The target is a DUF1934 domain-containing protein with this sequence: MENIKIKLTSKITQEDQSATFSRTGFGTIEQLDNGFRVNYQEENKNGNVPVKLLIKPKELVMQRGKIEDNDYTMMKFEPGEKKNCRIIAHSKIMDLTSVTNKLDFSGEIGENMQLNVEYDLFSGLYLVGNYAIKIDFYH

Its binding site lies mostly on strands and mixes hydrophobic residues, such as Phe21, Ile87 and Leu121, with charged ones, such as Arg23, Glu42 and Arg64.

The binder is a nanobody, which starts as: QLQLVESGGGLVQAGGSMRLSCAASGSVGFFISGWHRQAPGKQRELVAAILKGAIAVDDSVKGRFTISRDNTKNTVYLQMNSLKVEDTAVYYCARWYVFDTDETYWGQGTQVTVSS

Structure prediction before any mutation:
Amino acid sequence: MENIKIKLTSKITQEDQSATFSRTGFGTIEQLDNGFRVNYQEENKNGNVPVKLLIKPKELVMQRGKIEDNDYTMMKFEPGEKKNCRIIAHSKIMDLTSVTNKLDFSGEIGENMQLNVEYDLFSGLYLVGNYAIKIDFYH
Amino acid sequence: QLQLVESGGGLVQAGGSMRLSCAASGSVGFFISGWHRQAPGKQRELVAAILKGAIAVDDSVKGRFTISRDNTKNTVYLQMNSLKVEDTAVYYCARWYVFDTDETYWGQGTQVTVSS
Repeated sequence: MENIKIKLTSKITQEDQSATFSRTGFGTIEQLDNGFRVNYQEENKNGNVPVKLLIKPKELVMQRGKIEDNDYTMMKFEPGEKKNCRIIAHSKIMDLTSVTNKLDFSGEIGENMQLNVEYDLFSGLYLVGNYAIKIDFYH
Repeated sequence: QLQLVESGGGLVQAGGSMRLSCAASGSVGFFISGWHRQAPGKQRELVAAILKGAIAVDDSVKGRFTISRDNTKNTVYLQMNSLKVEDTAVYYCARWYVFDTDETYWGQGTQVTVSS
């Protein structure tokens, strides 16, 4: 289990419009038999948000927010698959669907590492947007 | 700059109806739009949220409250029917991005008072 710093950049594109977001954080990374477990605190203006990542060669699970408050999001990504993504706010569930276009992870513990995820997010038949997430991990 | 302008609160008798409106300026369609409420001495709670066609409504108001959005006016509505005294609260409209941020843009709130 190693200490790391996080920089997340997210680009959202819908039609002819786009928005870019950047966040920083700090936490730990742990090597698993077939992937990595990351637990970090994302810095936000209203306090830190806990984030958990389970990174495997063909799968990413990302949980963001506080489970104990029933206020979190759960994102699942698997290339070539439709996966359920869930927003839970004050015990209210909004189910969305991710369609993953790219999932790449590179680097080793003790080095700089990078995760890239590109996906389309749907609400039923409606495209919410195209997302590109880059997460840099550095020691 | 996203700014939220609320309207529609006031006094209503139990069993009555009321419609709240929240107009936004400078926003795009990336936001989840929602209504929260805070009763005296209680925590602020989410009442309803909408993102495109997806809707979430608190169980305590399900069947009585309806959230909707008029994209041409960039306005979100909360239709409140069969109002009860326990619905008395300050109602806040809010908007936030999916997944990327806890940045929430809040309106100033509007008082809804339901008398018996």

All structures and outcomes here come from computation, not experiment. Each trial mutates the baseline, the best design so far.

Does glutamine in place of Tyr97, with serine in place of Thr101, leave predicted binding increased, decreased or unchanged? Essentially unchanged. In the binder's CDR3 loop, Tyr97 rests against target Phe21, which glutamine only grazes, while both threonine and serine at 101 just brush target Arg64. Binder Asp102 gains a backbone hydrogen bond to target Asn46. Neither mutation is kept.

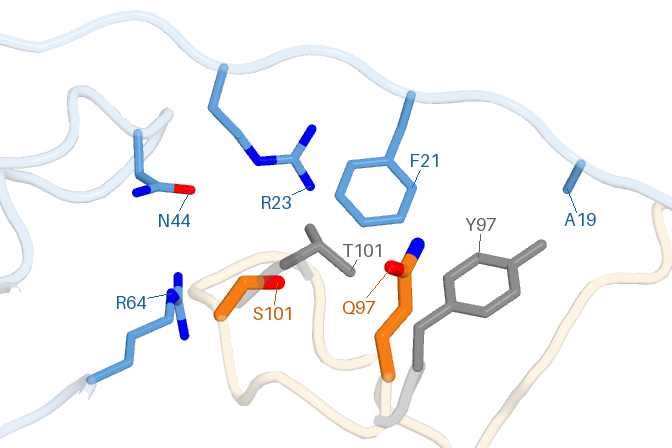
Glutamine in place of Tyr97 and serine in place of Thr101 near target Phe21 and Arg64, with old side chains gray, new ones orange and target residues blue. Each close-up shows one of several predicted models, with close polar atoms joined by dashes; the description keeps to bonds found in a majority of the models.

Is threonine in place of Tyr97 predicted to be affinity-enhancing, affinity-reducing or neutral? Neutral. Contact with target Phe21 disappears, as do binder Phe99's packing against target Ile87 and Leu121 and binder Asp102's salt bridge to target Arg64. The contacts do not explain why this costs so little. Tyr97 stays.

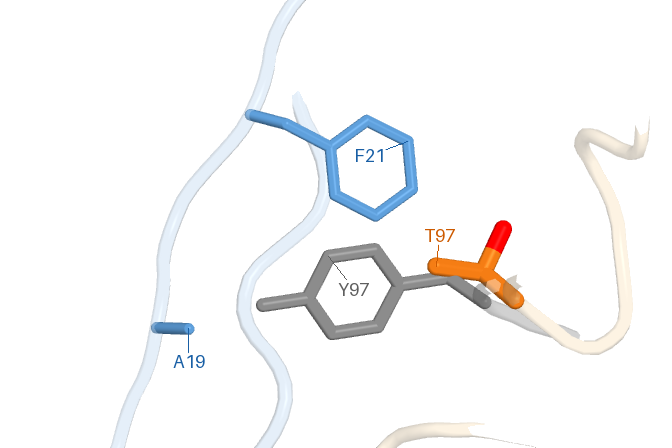
Threonine in place of Tyr97, beside target Ala19 and Phe21.

Suppose CDR3 carries asparagine in place of Asp100. What happens to predicted binding? Probably very little. Aspartate skims target Phe21, Arg23 and Arg64, whereas the uncharged amide packs against Phe21 and hydrogen-bonds to Arg23. These contacts bring no clear advantage, and the baseline stands.

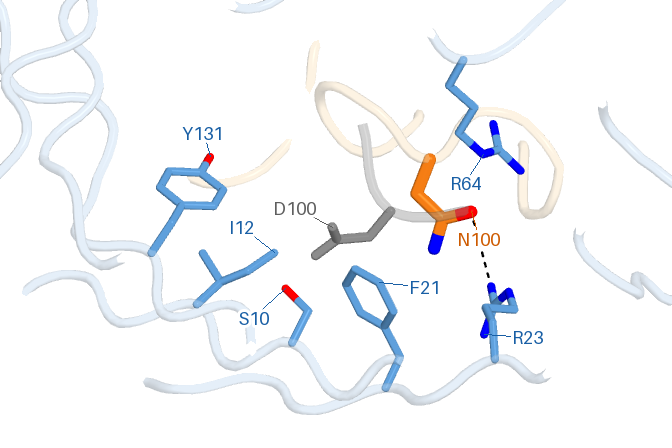
Asparagine in place of Asp100, near target Phe21, Arg23 and Arg64.

With arginine in place of Gly53 in CDR2, is the binder predicted to be stronger or weaker than the baseline? Neither; it is about equivalent. Glycine hardly reaches target Tyr126, while arginine lies against it and forms a hydrogen bond. Elsewhere, binder Glu103 gains a salt bridge to target Lys45, but binder Phe99 loses target Ile87. Gly53 stays.

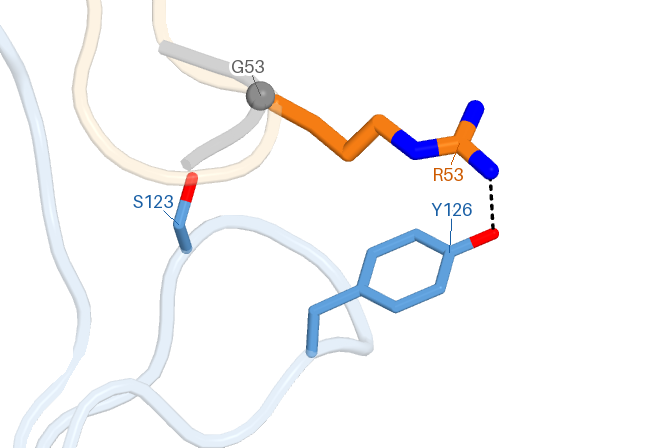
Arginine in place of Gly53, with target Ser123 and Tyr126.

Does arginine in place of Asp100 increase predicted binding, decrease it or leave it unchanged? It increases it. Where aspartate makes only glancing contact, arginine packs against target Phe21 and Arg64 and forms a salt bridge with target Glu42. Binder Thr101 also gains a hydrogen bond to target Asp71. Since asparagine contacts Phe21 without benefit, reaching Glu42 may be what counts, outweighing repulsion from target Arg23 and Arg64. This becomes the baseline.

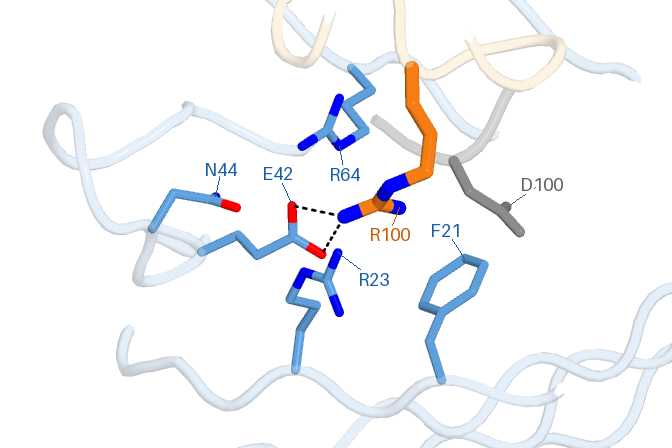
Arginine in place of Asp100 near target Phe21, Glu42 and Arg64, with the old binder laid onto the new pose.

Is the variant with tyrosine in place of Phe30 and asparagine in place of Tyr97 affinity-enhancing, affinity-reducing or neutral? It is predicted to be strongly affinity-reducing. In the baseline, CDR1's Phe30 lies across target Ile12, Gln14 and Gln17 through Ala19, and Tyr97 covers target Ile12 and Phe21. The variant cannot be placed reliably on the target, and neither mutation can be blamed alone. Both are dropped.

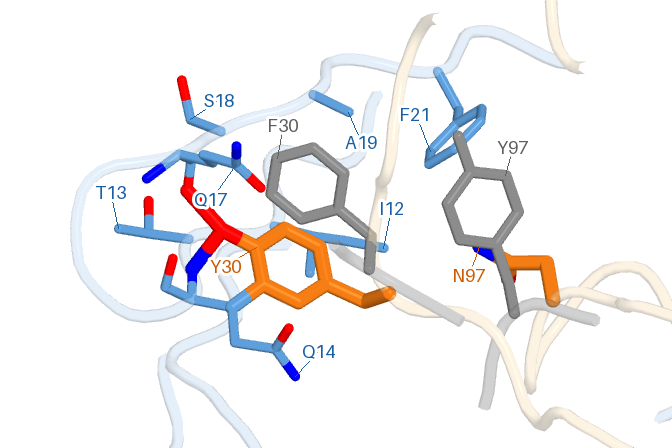
Tyrosine in place of Phe30 and asparagine in place of Tyr97, near target Ile12, Gln14 and Phe21.

Suppose CDR3 has glycine in place of Val98. How does binding respond? It is predicted to weaken greatly. Valine sits against target Leu121, and with glycine no dependable binding arrangement emerges. Removing the side chain plausibly both sacrifices hydrophobic contact and loosens the loop. Val98 stays.

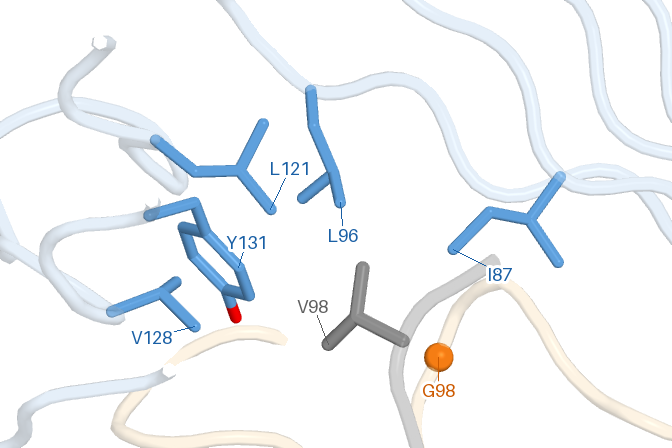
Glycine in place of Val98, near target Ile87, Leu96 and Leu121.

Which better describes the variant with lysine in place of Arg100 and aspartate in place of Glu103: stronger than the baseline, or weaker? Far weaker, by prediction. In the baseline, Arg100 pairs with target Glu42, and Glu103 with target Arg23 and Arg64. The variant preserves both charges yet has no trustworthy pose, suggesting that reach or shape matters at one or both positions. It is set aside.

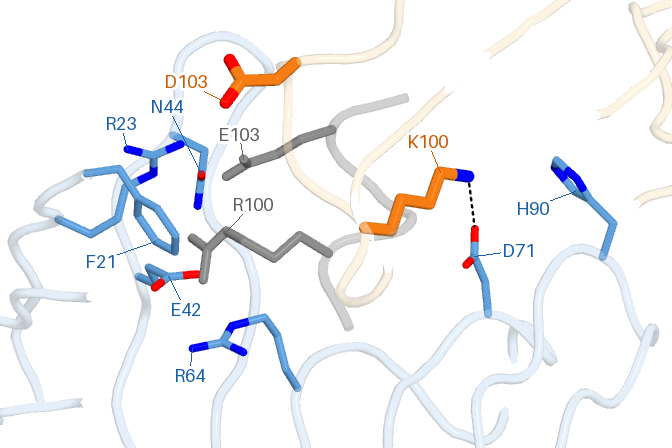
Lysine in place of Arg100 and aspartate in place of Glu103, with target Arg23, Glu42 and Arg64.

With serine in place of both Gly29 and Thr101, is predicted binding increased, decreased or unchanged? Increased. In CDR1, Gly29 merely brushes target Gln14, whereas Ser29 makes a backbone hydrogen bond to it and also bonds to target Gln17. Ser101 preserves threonine's hydrogen bond to target Asp71 and packing against Ala89. Binder Ser27 gains a bond to Gln17, and binder Trp96 and Thr104 engage target His90, though some other CDR3 contacts lapse. The added hydrogen bonds may help, but neither mutation is tested alone. Both join the baseline.

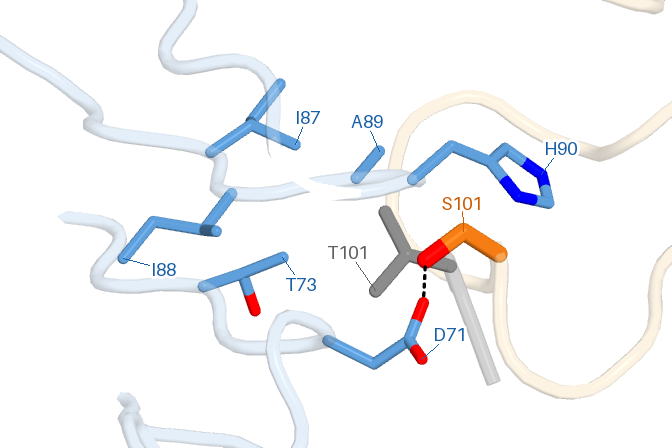
Serine in place of Thr101, near target Asp71, Ala89 and His90.

Is asparagine in place of Phe30 expected to enhance affinity, reduce it or be neutral? To be neutral. The ring's broad contact narrows to target Ile12 and Gln14, but the amide adds a hydrogen bond to the Ile12 backbone, which may compensate. Phe30 is retained.

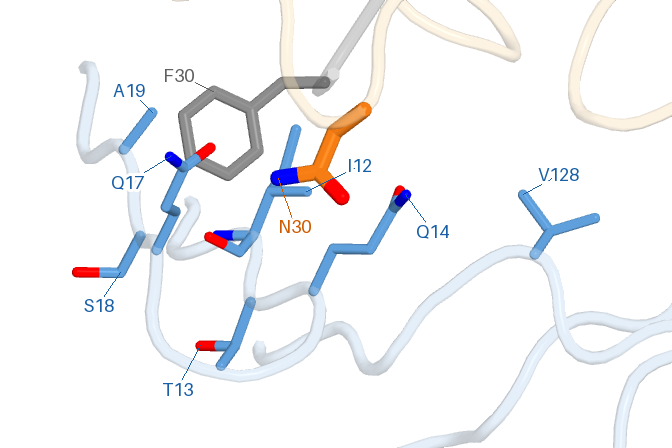
Asparagine in place of Phe30, beside target Ile12, Gln14 and Gln17.

Suppose the binder has leucine in place of Ser101. What becomes of predicted binding? It hardly changes. Leucine still meets target Ala89 but has no hydroxyl to bond with target Asp71. CDR1's hydrogen bonds to target Gln17 also go, perhaps offset by new packing elsewhere against target Leu96, Val128 and Tyr131. Ser101 stays.

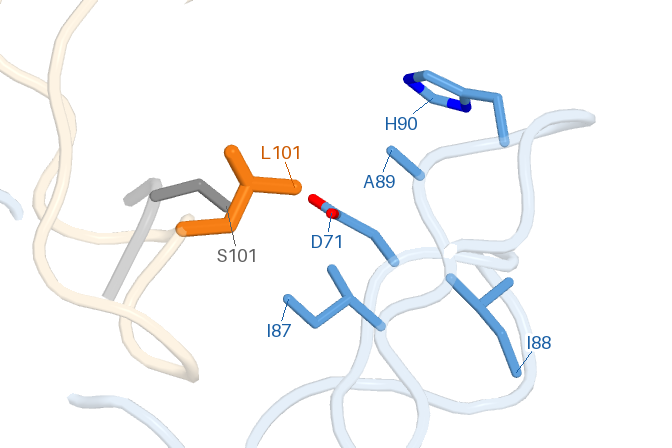
Leucine in place of Ser101, near target Asp71 and Ala89.

Does leucine in place of Phe99 in CDR3 make a stronger or a weaker binder than the baseline? A stronger one, as modelled. Leucine keeps the ring's contacts with target Thr73, Met75, Ile87 and Leu121, but gives up target Cys85, Tyr119 and a backbone hydrogen bond to Arg64. An aliphatic side chain is compatible with this largely hydrophobic patch, though the contacts do not explain the gain. Leu99 enters the baseline.

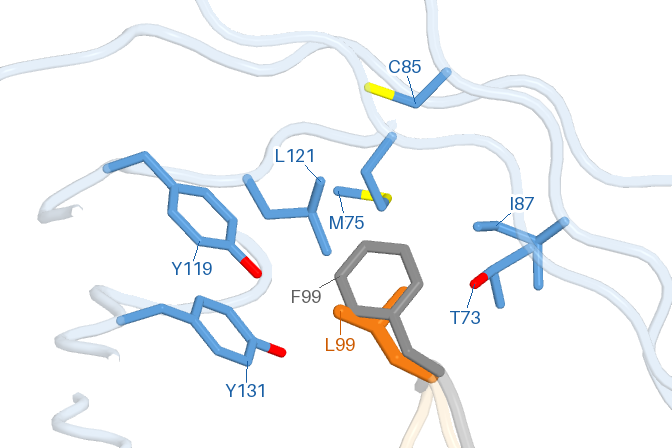
Leucine in place of Phe99, among target Thr73, Met75, Ile87 and Leu121.

Does glutamate in place of Leu99 raise predicted binding, lower it or leave it unchanged? It leaves it about unchanged. Leucine's packing gives way to faint contacts, including target Arg64, Thr73 and Ile87. Close hydrophobic packing here therefore seems dispensable, but Leu99 remains.

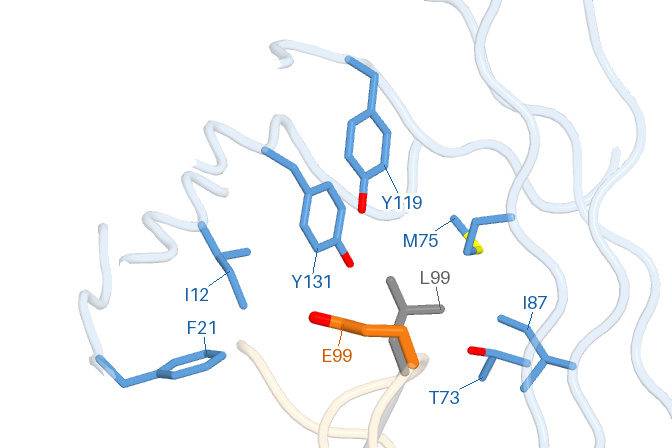
Glutamate in place of Leu99, near target Thr73, Met75 and Ile87.

Is lysine in place of Glu103 affinity-enhancing, affinity-reducing or neutral? Sharply affinity-reducing, in the prediction. Glutamate forms salt bridges with target Arg23 and Arg64 and a hydrogen bond with target Asn44, while lysine holds no lasting contact. Reversing the charge probably turns attraction to those arginines into repulsion. Glu103 stays.

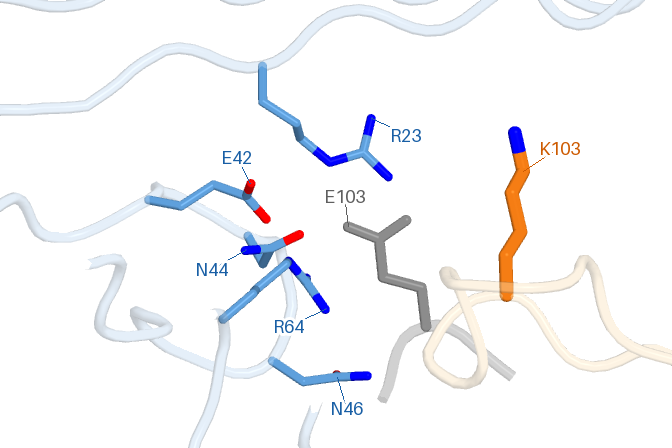
Lysine in place of Glu103, with target Arg23, Asn44 and Arg64.

Suppose asparagine in place of Phe30 comes with isoleucine in place of Ala56. What happens to binding? Little change is predicted. Asn30 packs only against target Ala19, and Ile56 in CDR2 grazes target Met94, where alanine has no stable contact. A new salt bridge from binder Arg69 to target Glu15 may offset the lost packing. Neither mutation is kept.

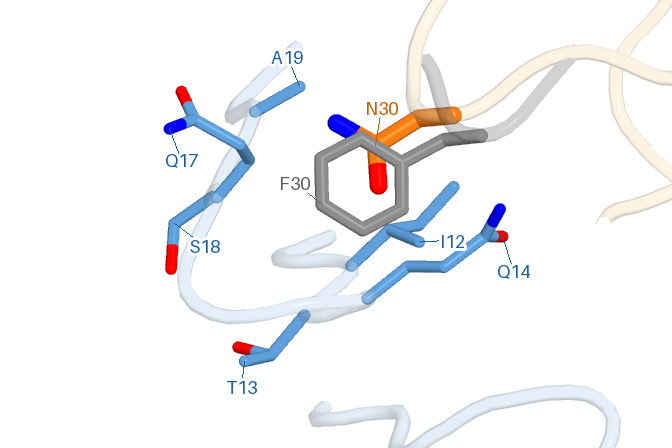
Asparagine in place of Phe30, near target Ile12 and Ala19.

With asparagine in place of Phe30 and glutamate in place of Gly53, is the binder stronger or weaker than the baseline? Neither; predicted binding is similar. Asn30 keeps the ring's contacts with target Gln17 through Ala19 but loses Ile12 through Gln14. Glu53, like glycine, scarcely meets target Tyr126. The baseline stands.

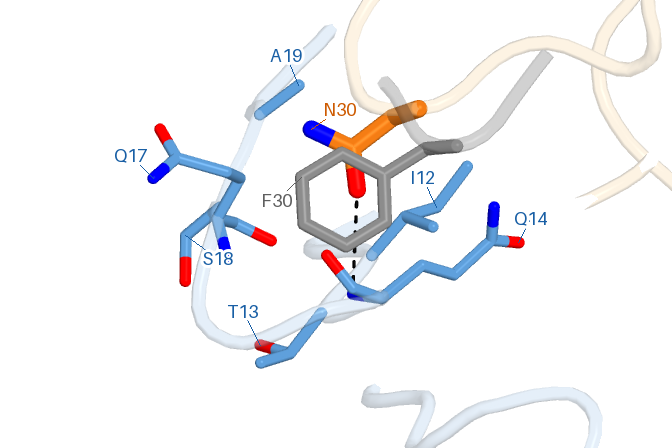
Asparagine in place of Phe30, beside target Gln17, Ser18 and Ala19.

The best design carries Ser29, Leu99, Arg100 and Ser101. It is predicted to bind far better than the starting nanobody, with moderate confidence in its modelled interface. Its sequence is: QLQLVESGGGLVQAGGSMRLSCAASGSVSFFISGWHRQAPGKQRELVAAILKGAIAVDDSVKGRFTISRDNTKNTVYLQMNSLKVEDTAVYYCARWYVLRSDETYWGQGTQVTVSS

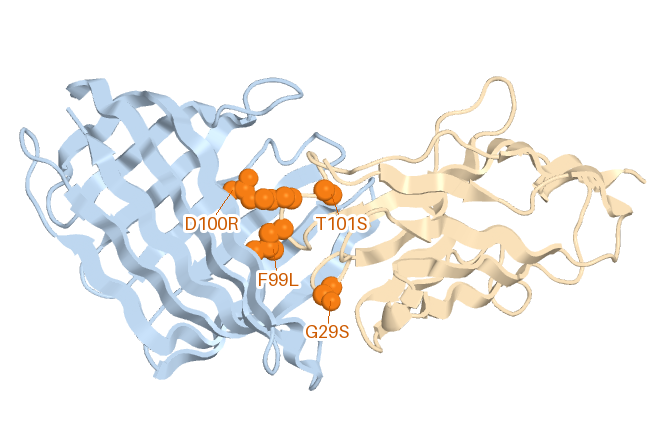
The final complex, with the target pale blue, the binder pale orange and side chains that differ from the start as orange spheres.

Against this target, the predictions favor a CDR3 that matches the site's mixed charges: arginine at binder position 100 to reach target Glu42, and glutamate at 103 to pair with target Arg23 and Arg64. They also favor valine over glycine at 98, and leucine over phenylalanine at 99, although glutamate there does about as well as leucine. Serines at 29 and 101 are favored as a pair, hydrogen-bonding to target Gln17 and Asp71. Binder Phe30 and Tyr97 supply aromatic packing, yet each tolerates some smaller polar replacement, and the CDR2 mutations tried offer no clear gain.

The changes the predictions warn against are glycine at 98, lysine at 103, tyrosine at 30 combined with asparagine at 97, and lysine at 100 combined with aspartate at 103, where keeping the charges is not enough.